Fitting an antibody to phosphopantetheine adenylyltransferase

How can a binder grip a surface where acidic and basic side chains lie among hydrophobic patches and exposed backbone? That is the problem posed by this site on phosphopantetheine adenylyltransferase from Acidimicrobiia. All structures and binding changes here come from computation, with none measured in the lab.

Target sequence: MVKVLYPGSFDPVHNGHMEVCATTSRLFDRVVVAVMRNPQKSNPFFTDDERFEMLTEACAHLTNVEVVQFGELVVDLADRLDVDFIVKGLRGAADFESELQMAQMNRSVSGVETLFLPSNAENAFIASKYIRDITRFGTDCSHLVPEAVALRLREKMPK

Starting antibody Fv: VH: QVQLQESGPGLVKPSQTLSLSCTVSGGSDPFSGYYWSWIRQYPGKGLEWIGYIYNPRLTVYNPSLKSRITISQHTSENQFSLKLNSVTVADTAVYYCARKSTETPIFSGFDIWGQGTMVTVSS VL: QSVLTQPPSASGSPGQSVTISCTGTSSDGGDKNFFSWYQHHPGKAPKLIISEDSKRASGVPDRFSGSKSGNTASLTVSGLQAEDEAEYYCSSPAEKNVWVFGGGTKLTVL

Modelled complex:
Amino acid sequence: MVKVLYPGSFDPVHNGHMEVCATTSRLFDRVVVAVMRNPQKSNPFFTDDERFEMLTEACAHLTNVEVVQFGELVVDLADRLDVDFIVKGLRGAADFESELQMAQMNRSVSGVETLFLPSNAENAFIASKYIRDITRFGTDCSHLVPEAVALRLREKMPK
Amino acid sequence: QVQLQESGPGLVKPSQTLSLSCTVSGGSDPFSGYYWSWIRQYPGKGLEWIGYIYNPRLTVYNPSLKSRITISQHTSENQFSLKLNSVTVADTAVYYCARKSTETPIFSGFDIWGQGTMVTVSS
Amino acid sequence: QSVLTQPPSASGSPGQSVTISCTGTSSDGGDKNFFSWYQHHPGKAPKLIISEDSKRASGVPDRFSGSKSGNTASLTVSGLQAEDEAEYYCSSPAEKNVWVFGGGTKLTVL
Repeated sequence: MVKVLYPGSFDPVHNGHMEVCATTSRLFDRVVVAVMRNPQKSNPFFTDDERFEMLTEACAHLTNVEVVQFGELVVDLADRLDVDFIVKGLRGAADFESELQMAQMNRSVSGVETLFLPSNAENAFIASKYIRDITRFGTDCSHLVPEAVALRLREKMPK
Repeated sequence: QVQLQESGPGLVKPSQTLSLSCTVSGGSDPFSGYYWSWIRQYPGKGLEWIGYIYNPRLTVYNPSLKSRITISQHTSENQFSLKLNSVTVADTAVYYCARKSTETPIFSGFDIWGQGTMVTVSS
Repeated sequence: QSVLTQPPSASGSPGQSVTISCTGTSSDGGDKNFFSWYQHHPGKAPKLIISEDSKRASGVPDRFSGSKSGNTASLTVSGLQAEDEAEYYCSSPAEKNVWVFGGGTKLTVL
């Protein structure tokens, strides 16, 4: 049995993240998707509770996926949950350089290995930052996110 | 050191609404970061899970009871509640509240339970 | 209706080992169900003893052990003591986030 960890801020979860969840669900026996409490960003758009509930609802159709919250280093979470690998999605070359550095740091600190899954072209442009920015200016981007997220984005829109 | 305590009436008449509270105490922030659940035990029989709440948007009910259940949070009072509508004698049971951490997979189970409160449905 | 089947009773003498079984139905072709076990002494709160098939909860003696083969979970109590006399329940998700309990096994220490 292979169990993997997919960590992130998910502020919000979007269709690019869901592509990684779905692919990981097909490839491995068990997937833990972990949303970071109080991410290091100084001003998160959604609360810890909102991000956890949206991710839980978005993943509900994937039977071997579990959603958890965490407030510790990813390597400590990986050890606590006894996972075999960390999984990360890749959208482009810049993502790879930063994710490779993180993977090497994690291996050095704890021995845990990281697997990378490339994004399909149709989702590679999606980034949580742009979803937040577009929503702040009152423009609809509900087609780029799961329905649970789309509903909550409407609540964040200016009148 | 976290403790759960159920409270409510011991006797309820058929067709009425059963209302129970669970008080969460101990620890520095004992309510945050958990699923809060209701589970019942029939006389001489096993346990039945009723439902749990993380918050109003993330609430799951046993499908067999869904039409009659409401589970609510009262976080300023460190409480959560169960309402079960239209009770019958079949709802006579010991009612437990329990919790589960959101930092572990759902499969890890309910780590702390209350002692239970007996509810009899009788005319 | 419970989908988890346990024997209604089990017994053993002090110092012996007793194994309690819990059998679920296979759902969608897999052994992807995970089991937890609870100890319940009458008049007290139920206590989680095993999670994720075999992980002992905090403070649980190592004479309690859990295992799984297919859709059958097993709780083994070795070095049986008088205080182990209790009701034991297995539990597993029937669907994602929907819980099912077994009917319970009354363990008697002779």

Numbering runs sequentially along each chain. Antibody residues are marked VH or VL, and all others are the target's. Each variant is built on the running best and compared with it.

1. What do VH N55S and VH E103R do? The pair ranks better and is carried forward. In CDR-H2, VH Ser55 preserves the hydrogen bond to the target's Glu53. In CDR-H3, VH Arg103 gives up a salt bridge with Arg37 but packs against Gln69, while its backbone still bonds to Arg80. The new packing may offset the like charges, though neither mutation can be credited alone.

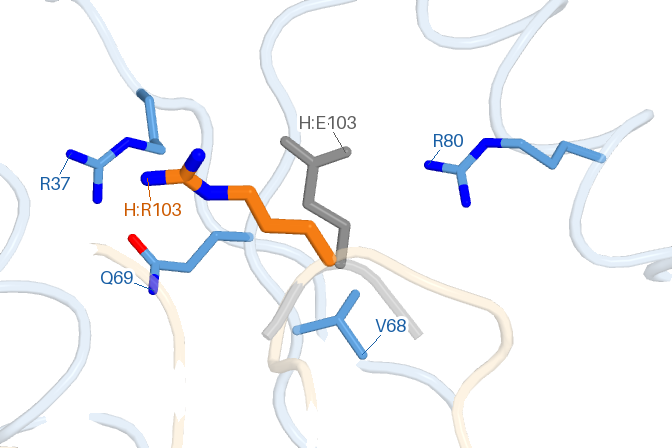
VH E103R near the target's Arg37, Gln69 and Arg80, with the old side chain gray, the new one orange and target residues blue. Throughout, dashed lines are the polar contacts of just the one model drawn; some don't hold up in repeat predictions, and the text doesn't count them.

2. How do VH S55A and VL D53Y fare? They are expected to hurt badly, leaving no reliable binding pose. Alanine lacks the hydroxyl that VH Ser55 offers Glu53, a plausible cause. VL Asp53 in CDR-L2 has no steady contact at this stage, but a bulky replacement could also interfere.

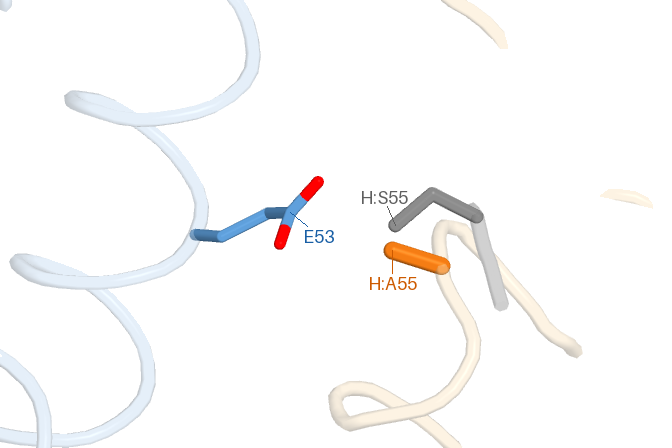
VH S55A beside the target's Glu53.

3. What about VH R57F with VL F34L? Predicted affinity decreases. VH Arg57 in CDR-H2 packs against Arg152 and forms a salt bridge with Glu155, whereas phenylalanine only grazes the surface. In CDR-L1, VL Leu34 loses most of the ring's packing on Arg30, and neighboring VL contacts disappear.

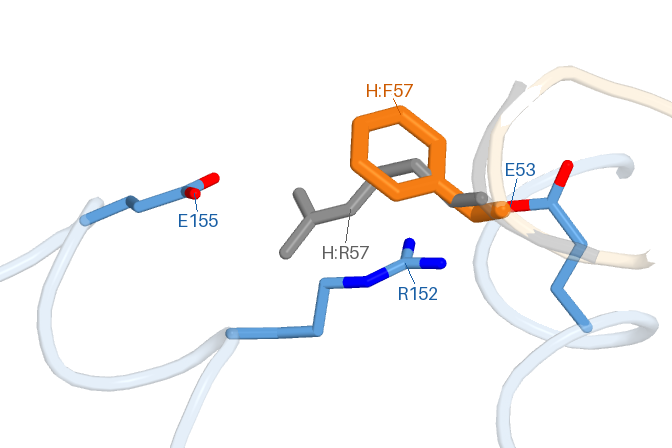
VH R57F with the target's Glu53, Arg152 and Glu155.

4. What follows from VH S55N and VH K100L? They are predicted to destabilize the complex severely, and no dependable pose emerges. Asparagine at VH 55 already bonded to Glu53 in the starting design, so suspicion falls on CDR-H3, where leucine cannot replace the salt bridge from VH Lys100 to Glu66.

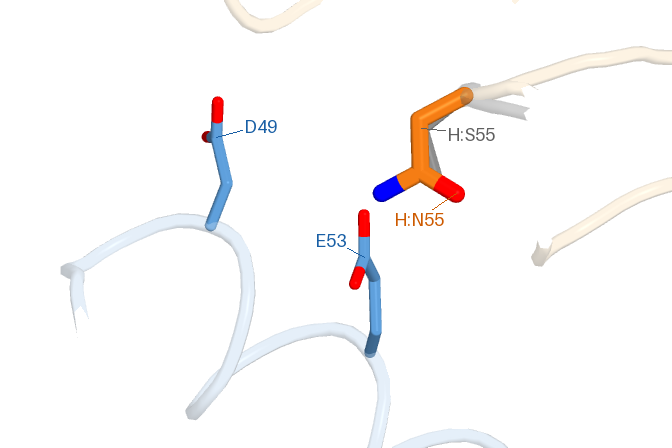
VH S55N near the target's Asp49 and Glu53, with the variant laid onto the earlier pose.

5. How do VH F107G and VL K96G compare? The ranking is essentially unchanged, so the running best stays. VH Gly107 in CDR-H3 trades packing on Arg30 and Glu66 for a backbone hydrogen bond to Glu66, which may compensate. VL Gly96 in CDR-L3 loses a backbone bond with Ala60.

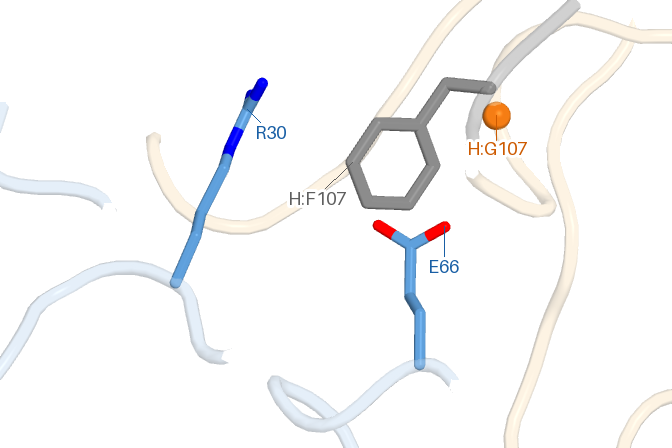
VH F107G with the target's Arg30 and Glu66.

6. What happens with VH R57D and VH P105M? Predicted affinity holds level, and neither is kept. VH Asp57 loses the Glu155 bridge and sits near the like-charged Glu53, but its backbone bonds to Arg152. VH Met105, like the proline, makes little contact, while its CDR-H3 neighbors gain packing on Leu81 and Val32. The bridge seems dispensable here.

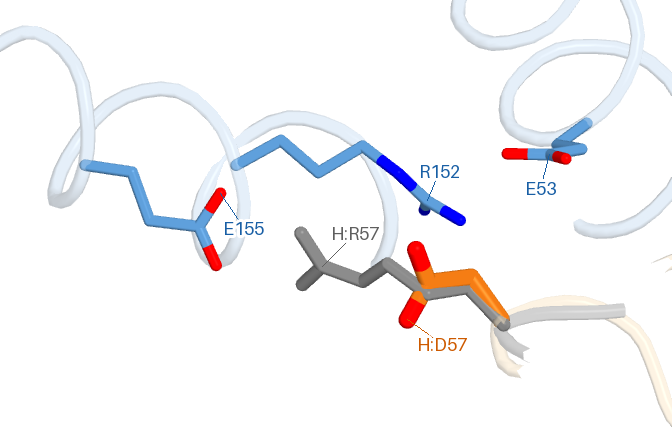
VH R57D among the target's Glu53, Arg152 and Glu155.

7. Where do VH Y35P and VL E52V lead? They rank far worse, with no trustworthy pose. Proline removes the CDR-H1 ring that rests on Phe52 and may distort the backbone. Valine removes the CDR-L2 charge that pairs with Lys3. Either could be responsible.

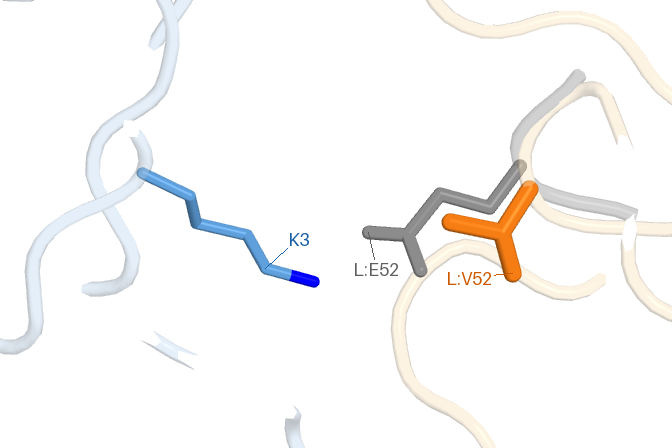
VL E52V near the target's Lys3, with the variant laid onto the earlier pose.

8. What do VH Y35I and VH I106G bring? They are computed to be favorable and join the running best. VH Ile35 leaves Phe52, so that ring contact was evidently not essential. VH Gly106 gives up packing on Val32 and Glu66, but VH Phe107 now reaches Asn64 and Val65, and VL Asn97 bonds to the backbone of Thr56. A less bulky CDR-H3 may settle more closely.

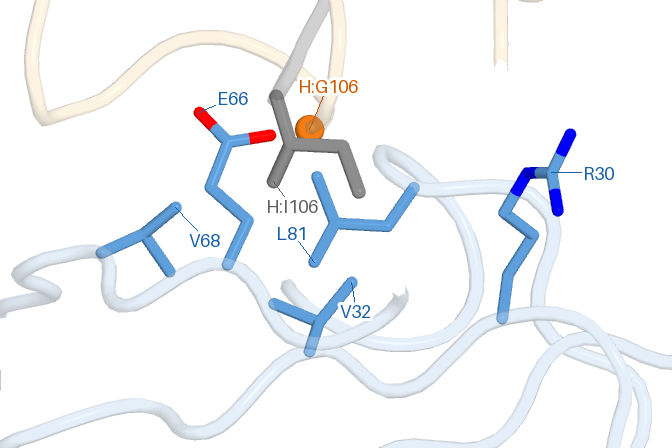
VH I106G with the target's Arg30, Val32, Glu66, Val68 and Leu81.

9. What is the effect of VH T104V and VL F34Y? Predicted affinity decreases sharply, and the pose becomes uncertain. VH Thr104 only brushes Arg80 and Leu81, while VL Phe34 packs on Arg30. One mutation removes a hydroxyl and the other adds one, and these contacts do not explain so large a loss.

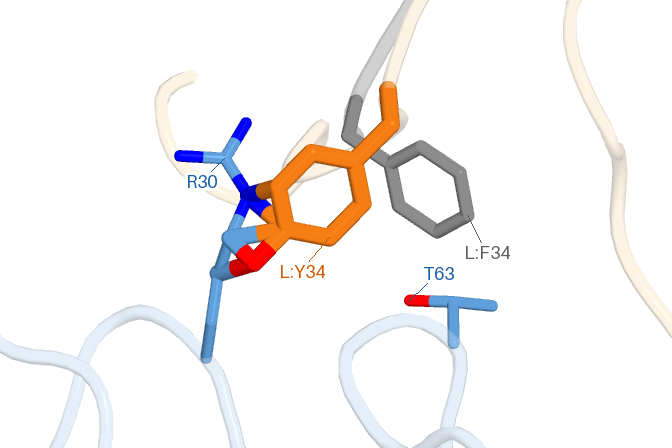
VL F34Y beside the target's Arg30 and Thr63.

10. How about VH T102M with VL F34Q? This variant is computed to be strongly unfavorable. VH Met102 in CDR-H3 retains packing on Phe52 and the backbone bond with Gln69, and adds packing on Glu66, but loses threonine's side-chain bond to Gln69. VL Gln34 still packs on Arg30. The lost hydroxyl or added bulk at VH 102 may matter.

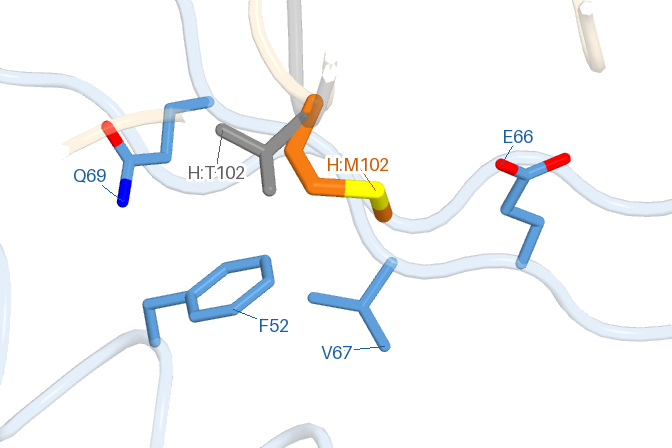
VH T102M with the target's Phe52, Glu66, Val67 and Gln69.

11. What comes of VH P105A and VL P93R? They are expected to help, and both are kept. VH Ala105 surrenders the packing that proline has by now made on Leu81. VL Arg93 in CDR-L3, where proline had no steady contact, hydrogen-bonds to the backbone of Thr63 and Val65, and VH Phe107 gains Val31. Arginine's reach and hydrogen-bond donors plausibly suit this exposed backbone.

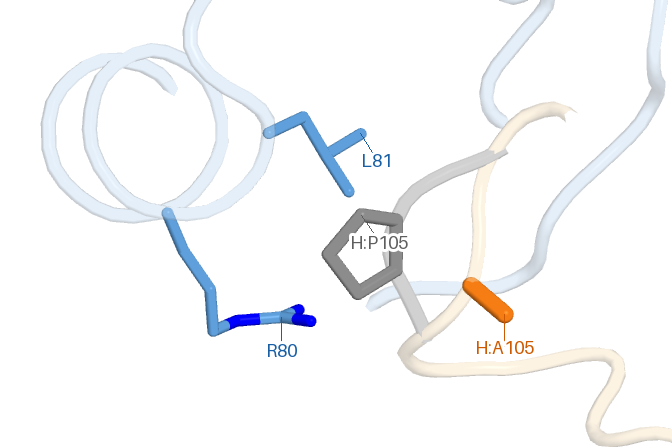
VH P105A near the target's Arg80 and Leu81.

12. How does the complex respond to VH Y54M and VH R57Y? The predicted destabilization is large. VH Tyr54 in CDR-H2 bonds to Asp49 and Gln69 while packing on Asp49, Phe52 and Glu53. Methionine packs on Phe52 and Thr56 but makes neither bond, and VH Thr102 also loses its side-chain bond to Gln69. VH Tyr57 gives up the Glu155 bridge and makes scant contact.

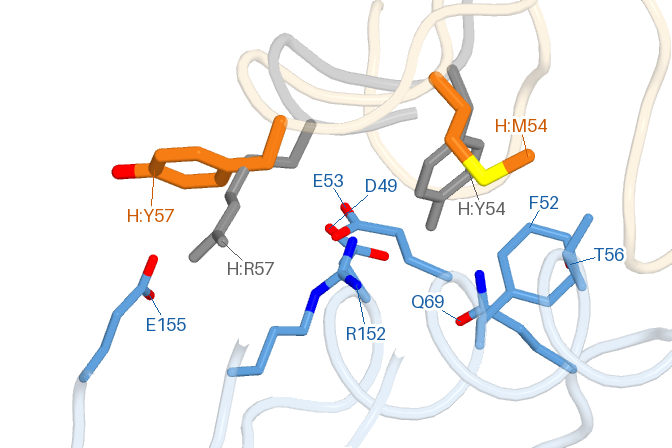
VH Y54M and VH R57Y with the target's Asp49, Phe52, Gln69, Arg152 and Glu155.

13. What if the mutations are VH R103W and VH T104W? The result is computed to be neutral, and the running best stands. VH Trp103 packs on Arg37 and Gln69 without charge repulsion. VH Trp104 packs on Arg80 but loses its backbone bond there, and hydrogen bonds to Glu66 and Thr63 vanish elsewhere. Gains and losses may cancel.

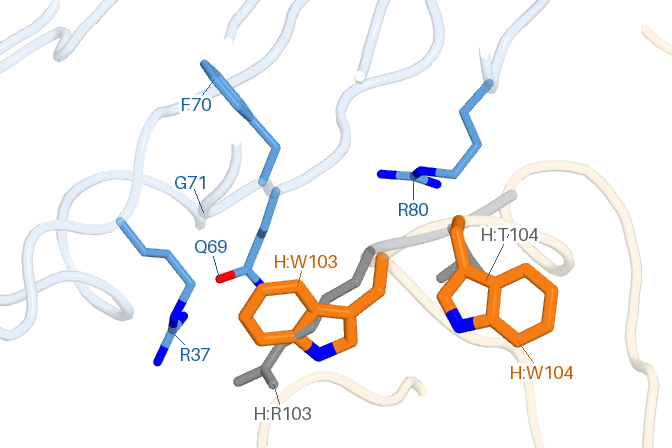
VH R103W and VH T104W by the target's Arg37, Gln69 and Arg80.

14. How do VH Y54R and VH T102V perform? They rank much worse. VH Arg54 stays on Phe52 and finds Glu66 and the backbone of Val67, but abandons Asp49 and Gln69. VH Val102 loses both Phe52 and Gln69. A new salt bridge apparently cannot replace that network.

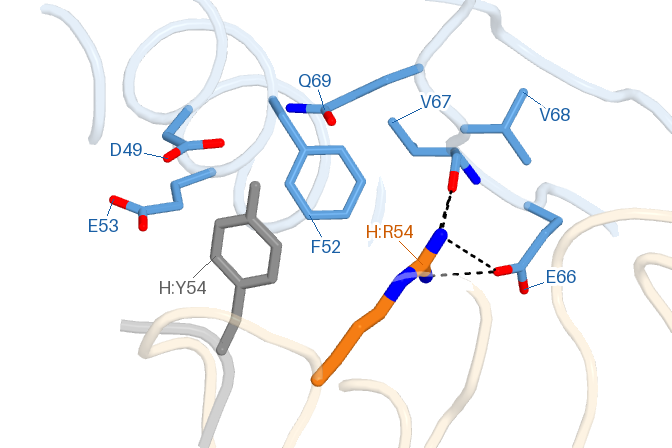
VH Y54R with the target's Asp49, Phe52, Glu66, Val67 and Gln69.

15. What do VH R57E and VH F107Q produce? They are expected to hurt greatly. The pose shifts, neither new residue holds a steady contact, and several VL bonds to Arg30 disappear. VH Phe107 now spans the target's strands from Lys3 to Val32 and Glu66, so losing it may cost more than before. Charge reversal alone is an unconvincing explanation, since VH Asp57 was tolerated.

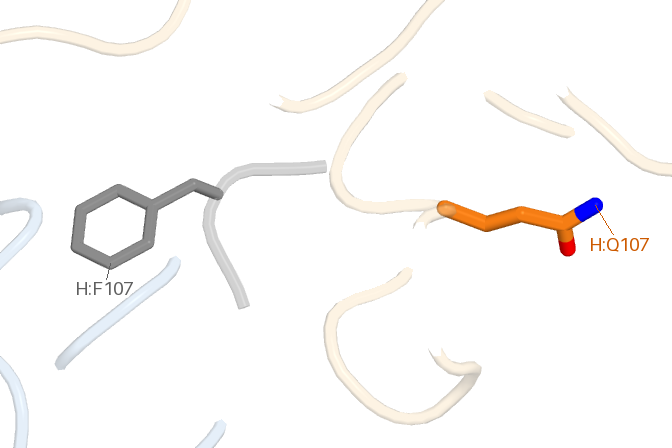
VH F107Q, with the old binder laid onto the new pose and no target residue close enough to draw.

16. What changes with VH L58F and VL F34I? Predicted affinity is about the same, so neither is adopted. VH Phe58 in CDR-H2 keeps Glu53 and Thr56 and swaps Phe52 for Glu57. VL Ile34 packs on Arg30 and Asn64. VL Glu52 gains a salt bridge to Arg30 while CDR-L1 loses hydrogen bonds, suggesting an even exchange.

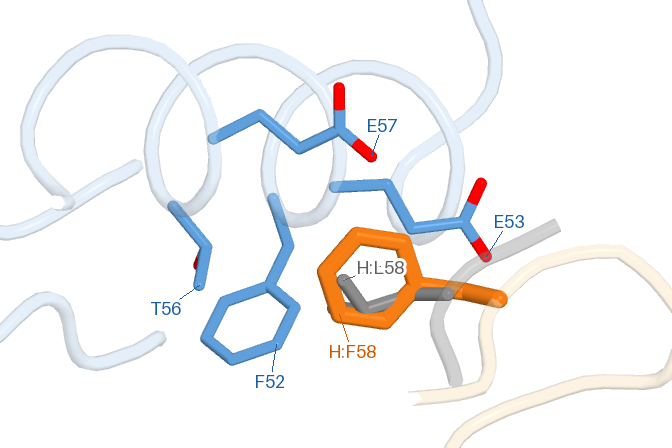
VH L58F with the target's Phe52, Glu53, Thr56 and Glu57.

The overall best is variant 11, carrying VH Y35I, N55S, E103R, P105A and I106G, plus VL P93R. It ranks far better than the start, with a confidently predicted interface.

Final sequence: VH: QVQLQESGPGLVKPSQTLSLSCTVSGGSDPFSGYIWSWIRQYPGKGLEWIGYIYSPRLTVYNPSLKSRITISQHTSENQFSLKLNSVTVADTAVYYCARKSTRTAGFSGFDIWGQGTMVTVSS VL: QSVLTQPPSASGSPGQSVTISCTGTSSDGGDKNFFSWYQHHPGKAPKLIISEDSKRASGVPDRFSGSKSGNTASLTVSGLQAEDEAEYYCSSRAEKNVWVFGGGTKLTVL

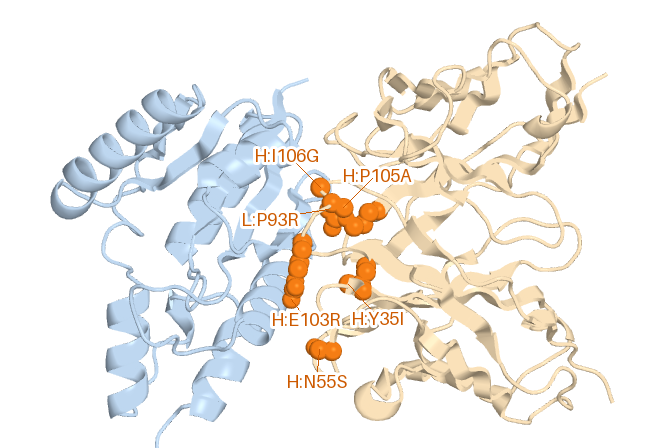
The final complex, with the target pale blue, the binder pale orange and side chains that differ from the start as orange spheres.

So what does this target want? Because mutations came in pairs, individual assignments remain inferences. The predictions favor side chains that both pack and hydrogen-bond around Phe52 and Gln69, namely VH Tyr54 and VH Thr102, with hydrophobic VH Leu58 alongside. They favor a small hydrogen-bond donor at VH 55 for Glu53, and complementary charges: VH Lys100 for Glu66, VL Glu52 for Lys3 and VL Asp53 for Arg30. Along the strands, they favor small residues at VH 105 and 106 beside aromatic VH Phe107, with VL Arg93 bonding to target backbone. VH 103 accommodates varied side chains. The predictions argue against aromatic residues at VH 57, and against trading the polar anchors for purely hydrophobic side chains.